Q: The target is the RNA-binding protein KhpA from Bacillaceae: MLKELVVTIARSLVDHPDDVDVQEEEVDGMTVFTLSVHEEDIGKVIGKSGRVANAIRNVLTAANRNQGKVRLNIAD

The starting binder is a nanobody: QVQLVESGGGLVQAGGSLRLSCAASGRTFSIKLMAWFRRAPGKEREFVAAISFTRDRTYYTDSVKGRFTISRDHAKNTVSLQMNSLRPEDTAVYYCAANSSGDLLEEAFDSWGQGTRVTVSA

In silico complex, binder last:
């Protein structure tokens, strides 16, 4: 559910939606999403001063309804 | 663990060029990414460019694409930022940063230089 949310958001932000990949894992009670996008789209998912990445994290935290911390990584 | 030292900042006229350098020392084997961030007066620090040591890829924020080039010298553990066609809005303190995680988000960078000032006059 949260993984699909990250995929949906990322695909709407990038120029190469077919290259979007999201991996989910649990680390010490924290849910970690690792987002991979086309190299030309990195700036679109980070955004100015990290604003886009932070907005994504905030949405995921709210959607997780306080069931633990959510972390977003953007893979090279 | 990793020490970073920037150099090459200065005053330049709009349309001009500067080359910044960042020398890494210490436990440099663990570095996966090196990047440049910048902070303009009165603004938040922002991502400029990054280079992957593991994937041999470069990444740029949209406002610098085509004008800035990040490159790496393996022999010297040095990363450079060639800045061409400079504009007054490029005026900032430029920081070199590194991490061992491969995560491009600013908070994942755990080694930082002290910064080098670039001023672009009209």
């Amino acid at each position: 559910m949260l993984k699909e949310l990250v995929v949906t958001i990322a695909r709407s932000l990038v120029d190469h939606p077919d290259d979007v990949d999201v991996q989910e894992e649990e680390v010490d009670g924290m849910t970690v999403f690792t987002l991979s996008v086309h190299e030309e789209d990195i700036g679109k998912v980070i955004g100015k001063s990290g604003r886009v990445a932070n907005a994504i994290r905030n949405v995921l935290t709210a959607a997780n309804r306080n069931q633990g911390k959510v972390r977003l990584n953007i893979a090279d | 663990q990793v020490q970073l030292v920037e150099s090459g900042g200065g005053l330049v006229q709009a349309g001009g060029s500067l080359r910044l350098s960042c020398a890494a020392s210490g436990r440099t084997f663990s570095i996966k990414l090196m990047a440049w961030f910048r902070r303009a007066p009165g603004k938040e620090r922002e991502f400029v460019a990054a280079i992957s040591f593991t994937r041999d890829r470069t990444y740029y924020t949209d406002s610098v694409k085509g004008r800035f080039t990040i490159s790496r010298d393996h022999a010297k553990n040095t990363v450079s930022l060639q800045m061409n066609s400079l504009r007054p809005e490029d005026t900032a303190v430029y920081y070199c940063a590194a991490n061992s995680s491969g995560d491009l988000l600013e908070e994942a960078f755990d080694s930082w230089g002290q910064g080098t000032r670039v001023t672009v006059s009209a």

Where do they meet?

A: All structures and binding effects here are computed, not measured. Numbering is sequential along each chain, with no antibody scheme.

The binder's CDR3 loop runs along the target's last strand and tail, from Asn73 to Asp76, and reaches Arg57 on a target helix. CDR1 and CDR2 gather around Asp76, while CDR2 also meets the target's helical Glu39 and Ile42. Each candidate is compared with the baseline, the best design so far.

Q: Is Ser100→Glu/Asp110→Glu in the binder likely to harm binding?

A: No, it is predicted to be neutral, so the baseline stays. Neither CDR3 position holds a steady contact before or after. In the framework, Lys43 leaves the like-charged target Lys48, and Glu44 loses touch with target Ser49.

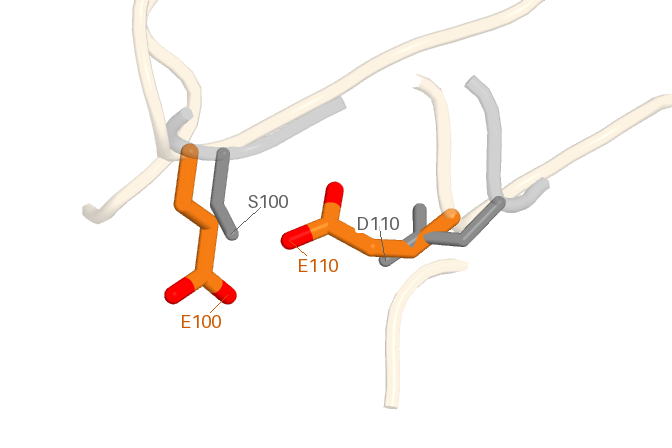
Ser100→Glu/Asp110→Glu, with old side chains gray and new ones orange; target residues, blue in close-ups, are too distant to appear here. Dashes in these pictures mark polar contacts in a single prediction; only those that persist from model to model count as bonds in the text.

Q: Should Tyr59→Asn be avoided?

A: Yes, predicted binding drops. This CDR2 tyrosine rests against target Glu39, Ile42 and Asp76 and hydrogen-bonds to the Asp76 backbone. The candidate cannot be placed reliably, but asparagine is probably too small to span that patch.

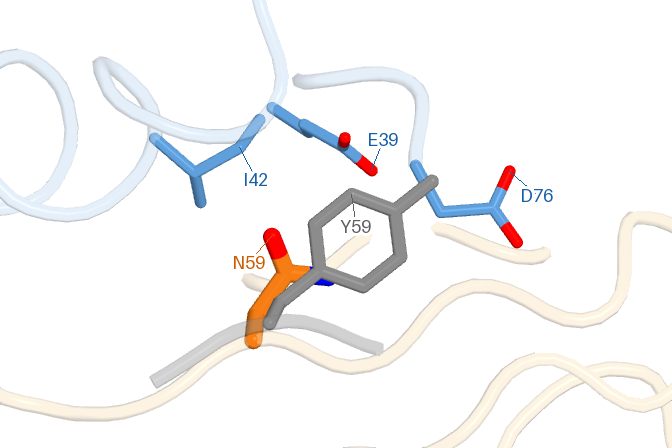
Tyr59→Asn with target Glu39, Ile42 and Asp76.

Q: How does Gly102→Met affect recognition of the target?

A: Recognition is predicted to suffer. Gly102 in CDR3 makes a backbone-to-backbone hydrogen bond with target Asp76. Methionine may crowd that pairing, though its position is uncertain.

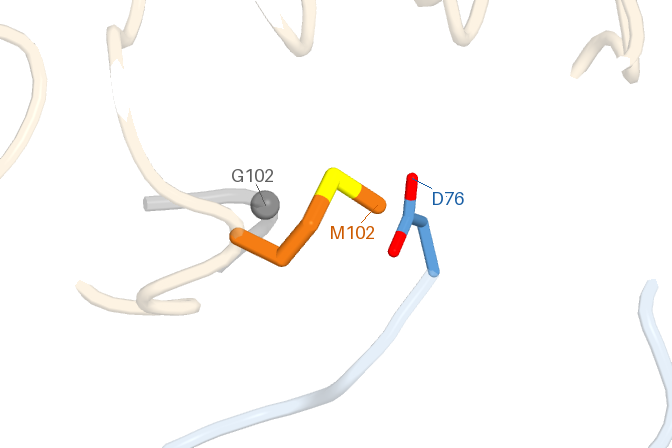
Gly102→Met, laid onto the earlier design's pose, with target Asp76.

Q: How does Gly102→Lys alter the interaction?

A: The modelled interaction is diminished. No dependable arrangement emerges, so it is only an inference that another long side chain fits poorly beside target Asp76.

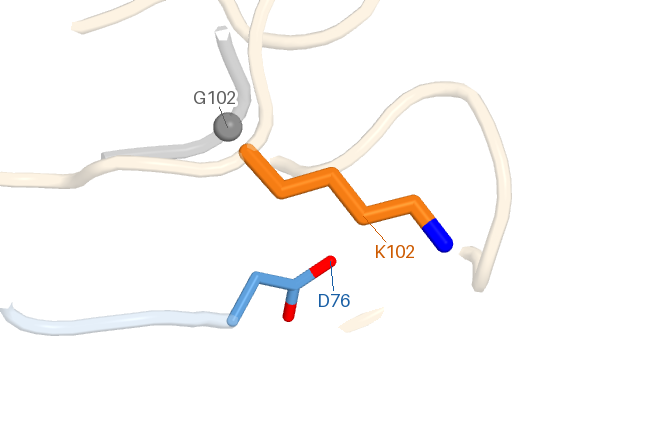
Gly102→Lys with target Asp76.

Q: Would Asp103→Asn make binding worse or better?

A: Far better in the predictions, and this becomes the baseline. The CDR3 residue still lies against target Asn73 and hydrogen-bonds to the target's Ile74 backbone, but now also hydrogen-bonds to Asn73. Asparagine keeps aspartate's shape while trading its charge for an amide that can donate hydrogen bonds, which plausibly explains the gain. Binder Lys43 also moves clear of target Lys48.

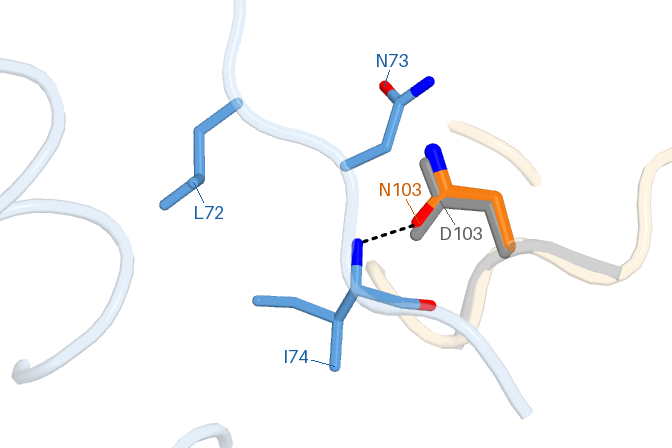
Asp103→Asn with target Leu72, Asn73 and Ile74.

Q: I'm deciding whether to order Leu104→Val/Glu107→Asp. Does it bind better or worse than the baseline?

A: Far worse, as computed. In the baseline's CDR3, Leu104 nestles against target Ile42, Ile74 and Asp76 and pairs backbones with Ile74, while Glu107 forms a salt bridge with target Arg57. The shorter replacements may not reach, but the candidate's placement is unreliable and neither change can be blamed alone.

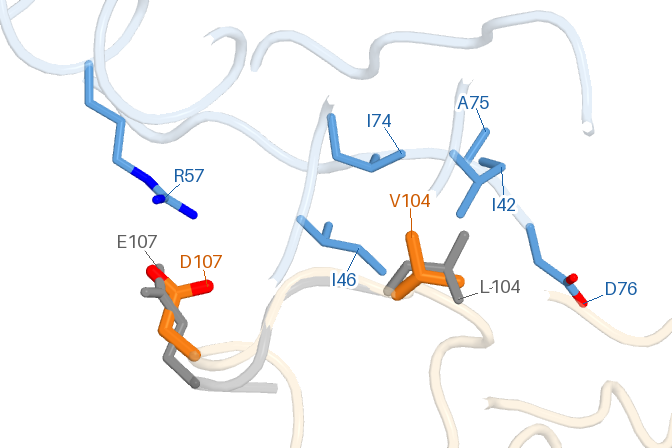
Leu104→Val/Glu107→Asp with target Ile42, Arg57, Ile74 and Asp76.

Q: Is Asn103→His/Leu105→Asp likely to be harmful?

A: Yes, binding is expected to weaken. His103 keeps a hydrogen bond to target Asn73 and touches target Thr34, but loses the bond to the Ile74 backbone. Asp105 bonds to that backbone and leans on Asn73, giving up leucine's hydrophobic contact with Ile74. Other contacts shift too, including the loss of binder Lys65's hydrogen bond to target Glu40, so no single cause stands out.

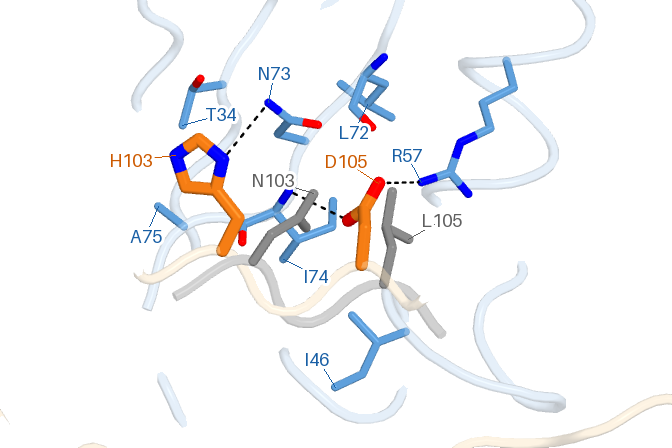
Asn103→His/Leu105→Asp with target Thr34, Asn73 and Ile74.

Q: Should Thr54→Asn be avoided?

A: Not necessarily; it is predicted to be neutral, and is not carried forward. This CDR2 threonine only grazes target Asp76 and asparagine makes no lasting contact, so little seems at stake.

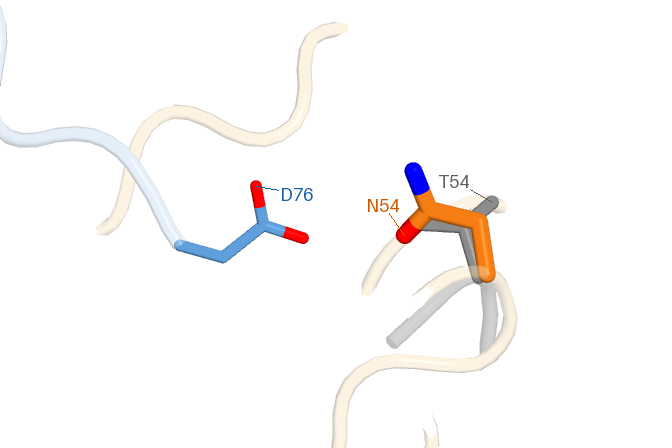
Thr54→Asn with target Asp76.

Q: Can you help me understand what Leu105→Thr/Glu107→Asp does to recognition?

A: Predicted recognition suffers badly. Thr105 hydrogen-bonds to the backbone of target Ile74 in place of leucine's packing. Asp107 loses the salt bridge to target Arg57 and merely brushes target Arg71, while binder Ser52 loses its packing against Asp76. Either change could contribute.

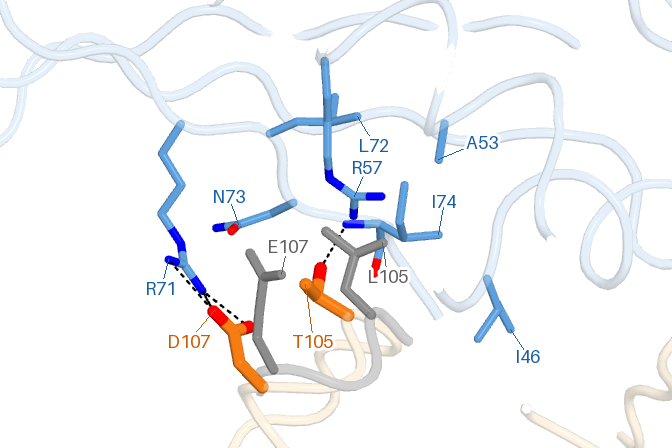
Leu105→Thr/Glu107→Asp with target Arg57, Arg71 and Ile74.

Q: State how Asn103→Glu alters the interaction.

A: The computed interaction is greatly diminished, with no trustworthy bound arrangement. Glutamate is longer, restores the negative charge and lacks the amide donor, so it probably cannot reproduce asparagine's hydrogen bonds to target Asn73 and Ile74.

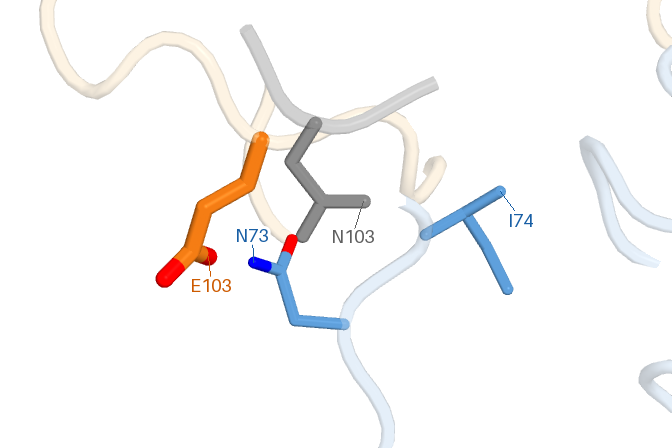
Asn103→Glu with target Asn73 and Ile74.

Q: Hypothetically, would Gly102→Tyr make binding worse or better?

A: Much worse, by prediction. A bulky ring might disrupt the backbone pairing with target Asp76, although the modelled complex is too uncertain to show this.

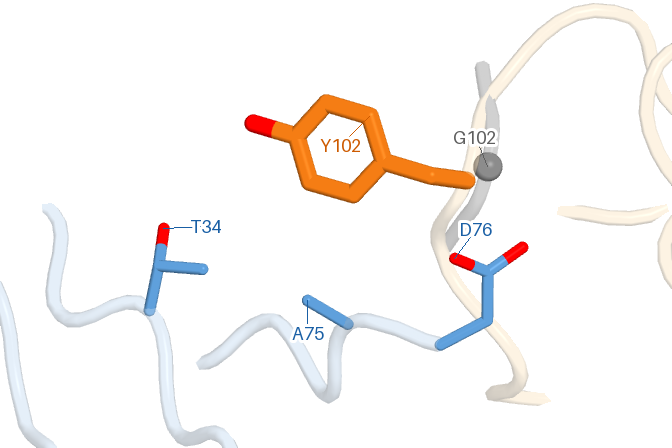
Gly102→Tyr with target Thr34, Ala75 and Asp76.

Q: If I order Leu105→Val, should I expect better or worse binding?

A: Expect far worse. Valine still touches target Ile74 and adds Asn73, but binder Glu107 loses its salt bridge to target Arg57. A shorter side chain that branches next to the backbone may reposition the loop.

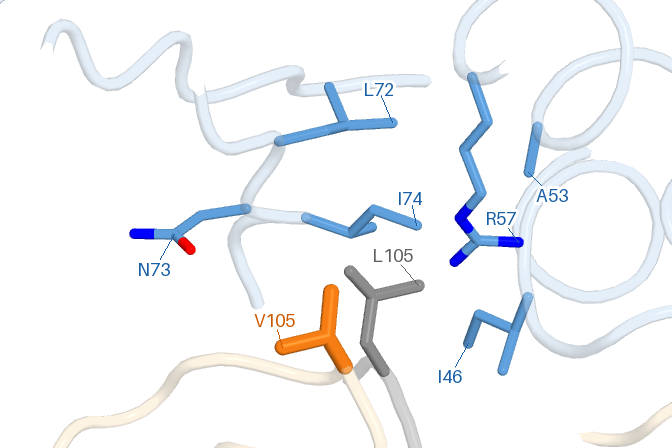
Leu105→Val with target Arg57, Asn73 and Ile74.

Q: Is Gly102→Ala likely to harm binding?

A: No, it is modelled as neutral, and the baseline keeps glycine. The backbone hydrogen bond to target Asp76 survives, suggesting that a methyl group is tolerated where larger groups are not.

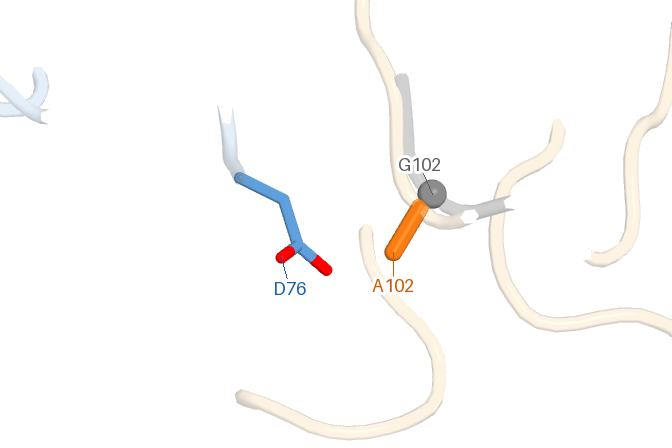
Gly102→Ala with target Asp76.

Q: Should Met34→Val/Arg57→Lys in the binder be avoided?

A: No, it boosts predicted binding, and both changes join the baseline. Position 34 in CDR1 has no steady target contact either way. The binder's position 57, in CDR2, forms a salt bridge with target Glu39 as either arginine or lysine, and binder Lys43 returns near the like-charged target Lys48. These contacts do not explain the gain, and neither change can take the credit alone.

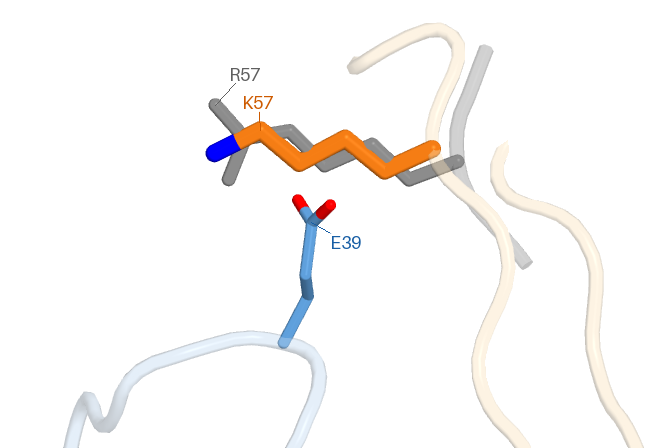
Binder Arg57→Lys with target Glu39.

Q: How does Glu107→Asp alone affect recognition?

A: Predicted recognition suffers. Glutamate's salt bridge with target Arg57 dwindles to a glancing contact. Aspartate has the same charge but is one carbon shorter, so reach appears to matter.

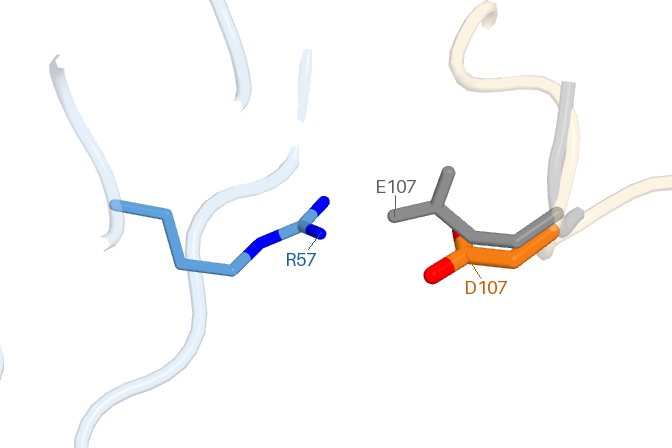
Glu107→Asp with target Arg57.

Q: On this baseline, how does Gly102→Lys alter the interaction?

A: The modelled interaction is diminished, so glycine stays. The backbone bond to target Asp76 holds, and binder Tyr59 gains a hydrogen bond to that residue. However, Asp76 loses its packing with binder Ser52 and its salt bridge with binder Arg55, and binder Leu104 no longer rests against target Ile74. Accommodating lysine seems to unsettle the surrounding contacts.

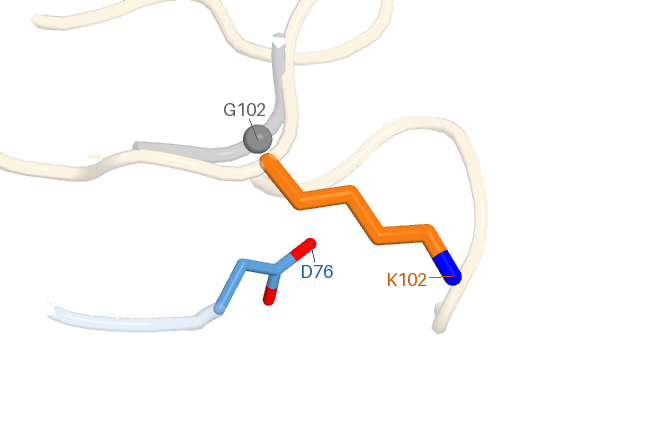
Gly102→Lys with target Asp76.

Q: Would Lys32→Arg make binding worse or better?

A: Better in the predictions, and it is carried into the baseline. This CDR1 lysine scarcely reaches target Asp76, whereas arginine forms a salt bridge with it. The longer side chain and broad guanidinium group probably meet the carboxylate more easily.

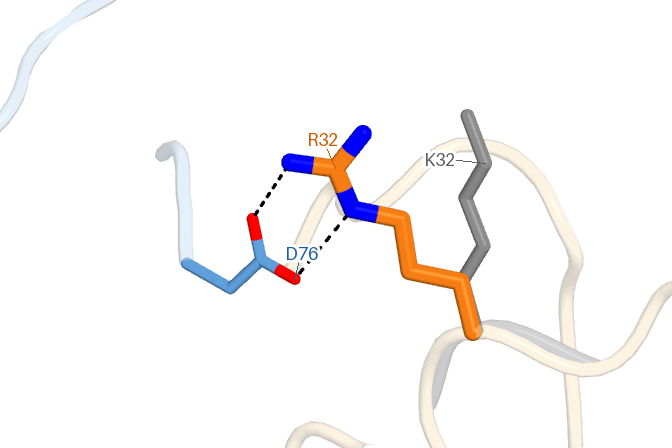
Lys32→Arg with target Asp76.

Q: I'm considering Leu105→Thr alone. Does it bind better or worse than the baseline?

A: Far worse in the predictions. Threonine still lies against target Ile74, so the contacts do not account for the drop. Like valine, it is short and branched near the backbone, and may fill the space less well than leucine.

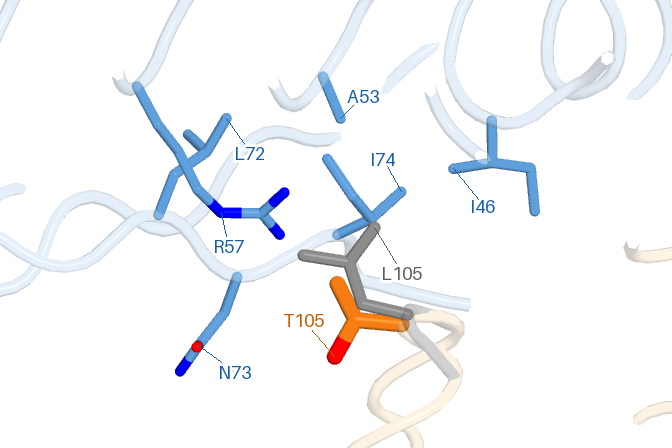
Leu105→Thr with target Ile46, Ala53, Arg57 and Ile74.

Q: Which design is best overall?

A: The one carrying Lys32→Arg/Met34→Val/Arg57→Lys/Asp103→Asn. It is predicted to bind far better than the start, with a confidently modelled interface.

Its sequence is: QVQLVESGGGLVQAGGSLRLSCAASGRTFSIRLVAWFRRAPGKEREFVAAISFTRDKTYYTDSVKGRFTISRDHAKNTVSLQMNSLRPEDTAVYYCAANSSGNLLEEAFDSWGQGTRVTVSA

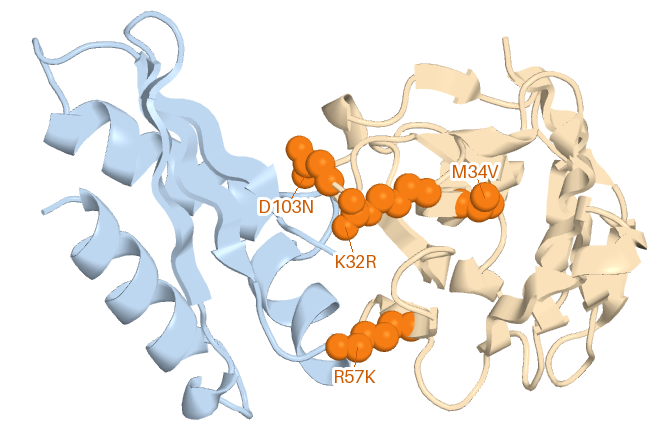
The final complex, with the target pale blue, the binder pale orange and side chains that differ from the start as orange spheres.

Q: What does this target want from a binder?

A: The predictions favor a CDR3 that pairs backbones with target Ile74 and Asp76. That loop does best with glycine or alanine at 102, asparagine at 103 to hydrogen-bond with target Asn73, leucines at 104 and 105 against target Ile74, and glutamate at 107 to reach target Arg57. The case for Leu104 rests on its contacts and a paired change.

Around target Asp76, they favor arginine at binder position 32, alongside the binder's Leu33, Ser52 and Arg55. The ring of binder Tyr59 covers target Glu39 and Ile42.

They disfavor large side chains at 102, acids at 103, valine or threonine at 105, a shorter acid at 107 and asparagine at 59. Length and shape appear to matter even when charge or hydrophobicity is preserved.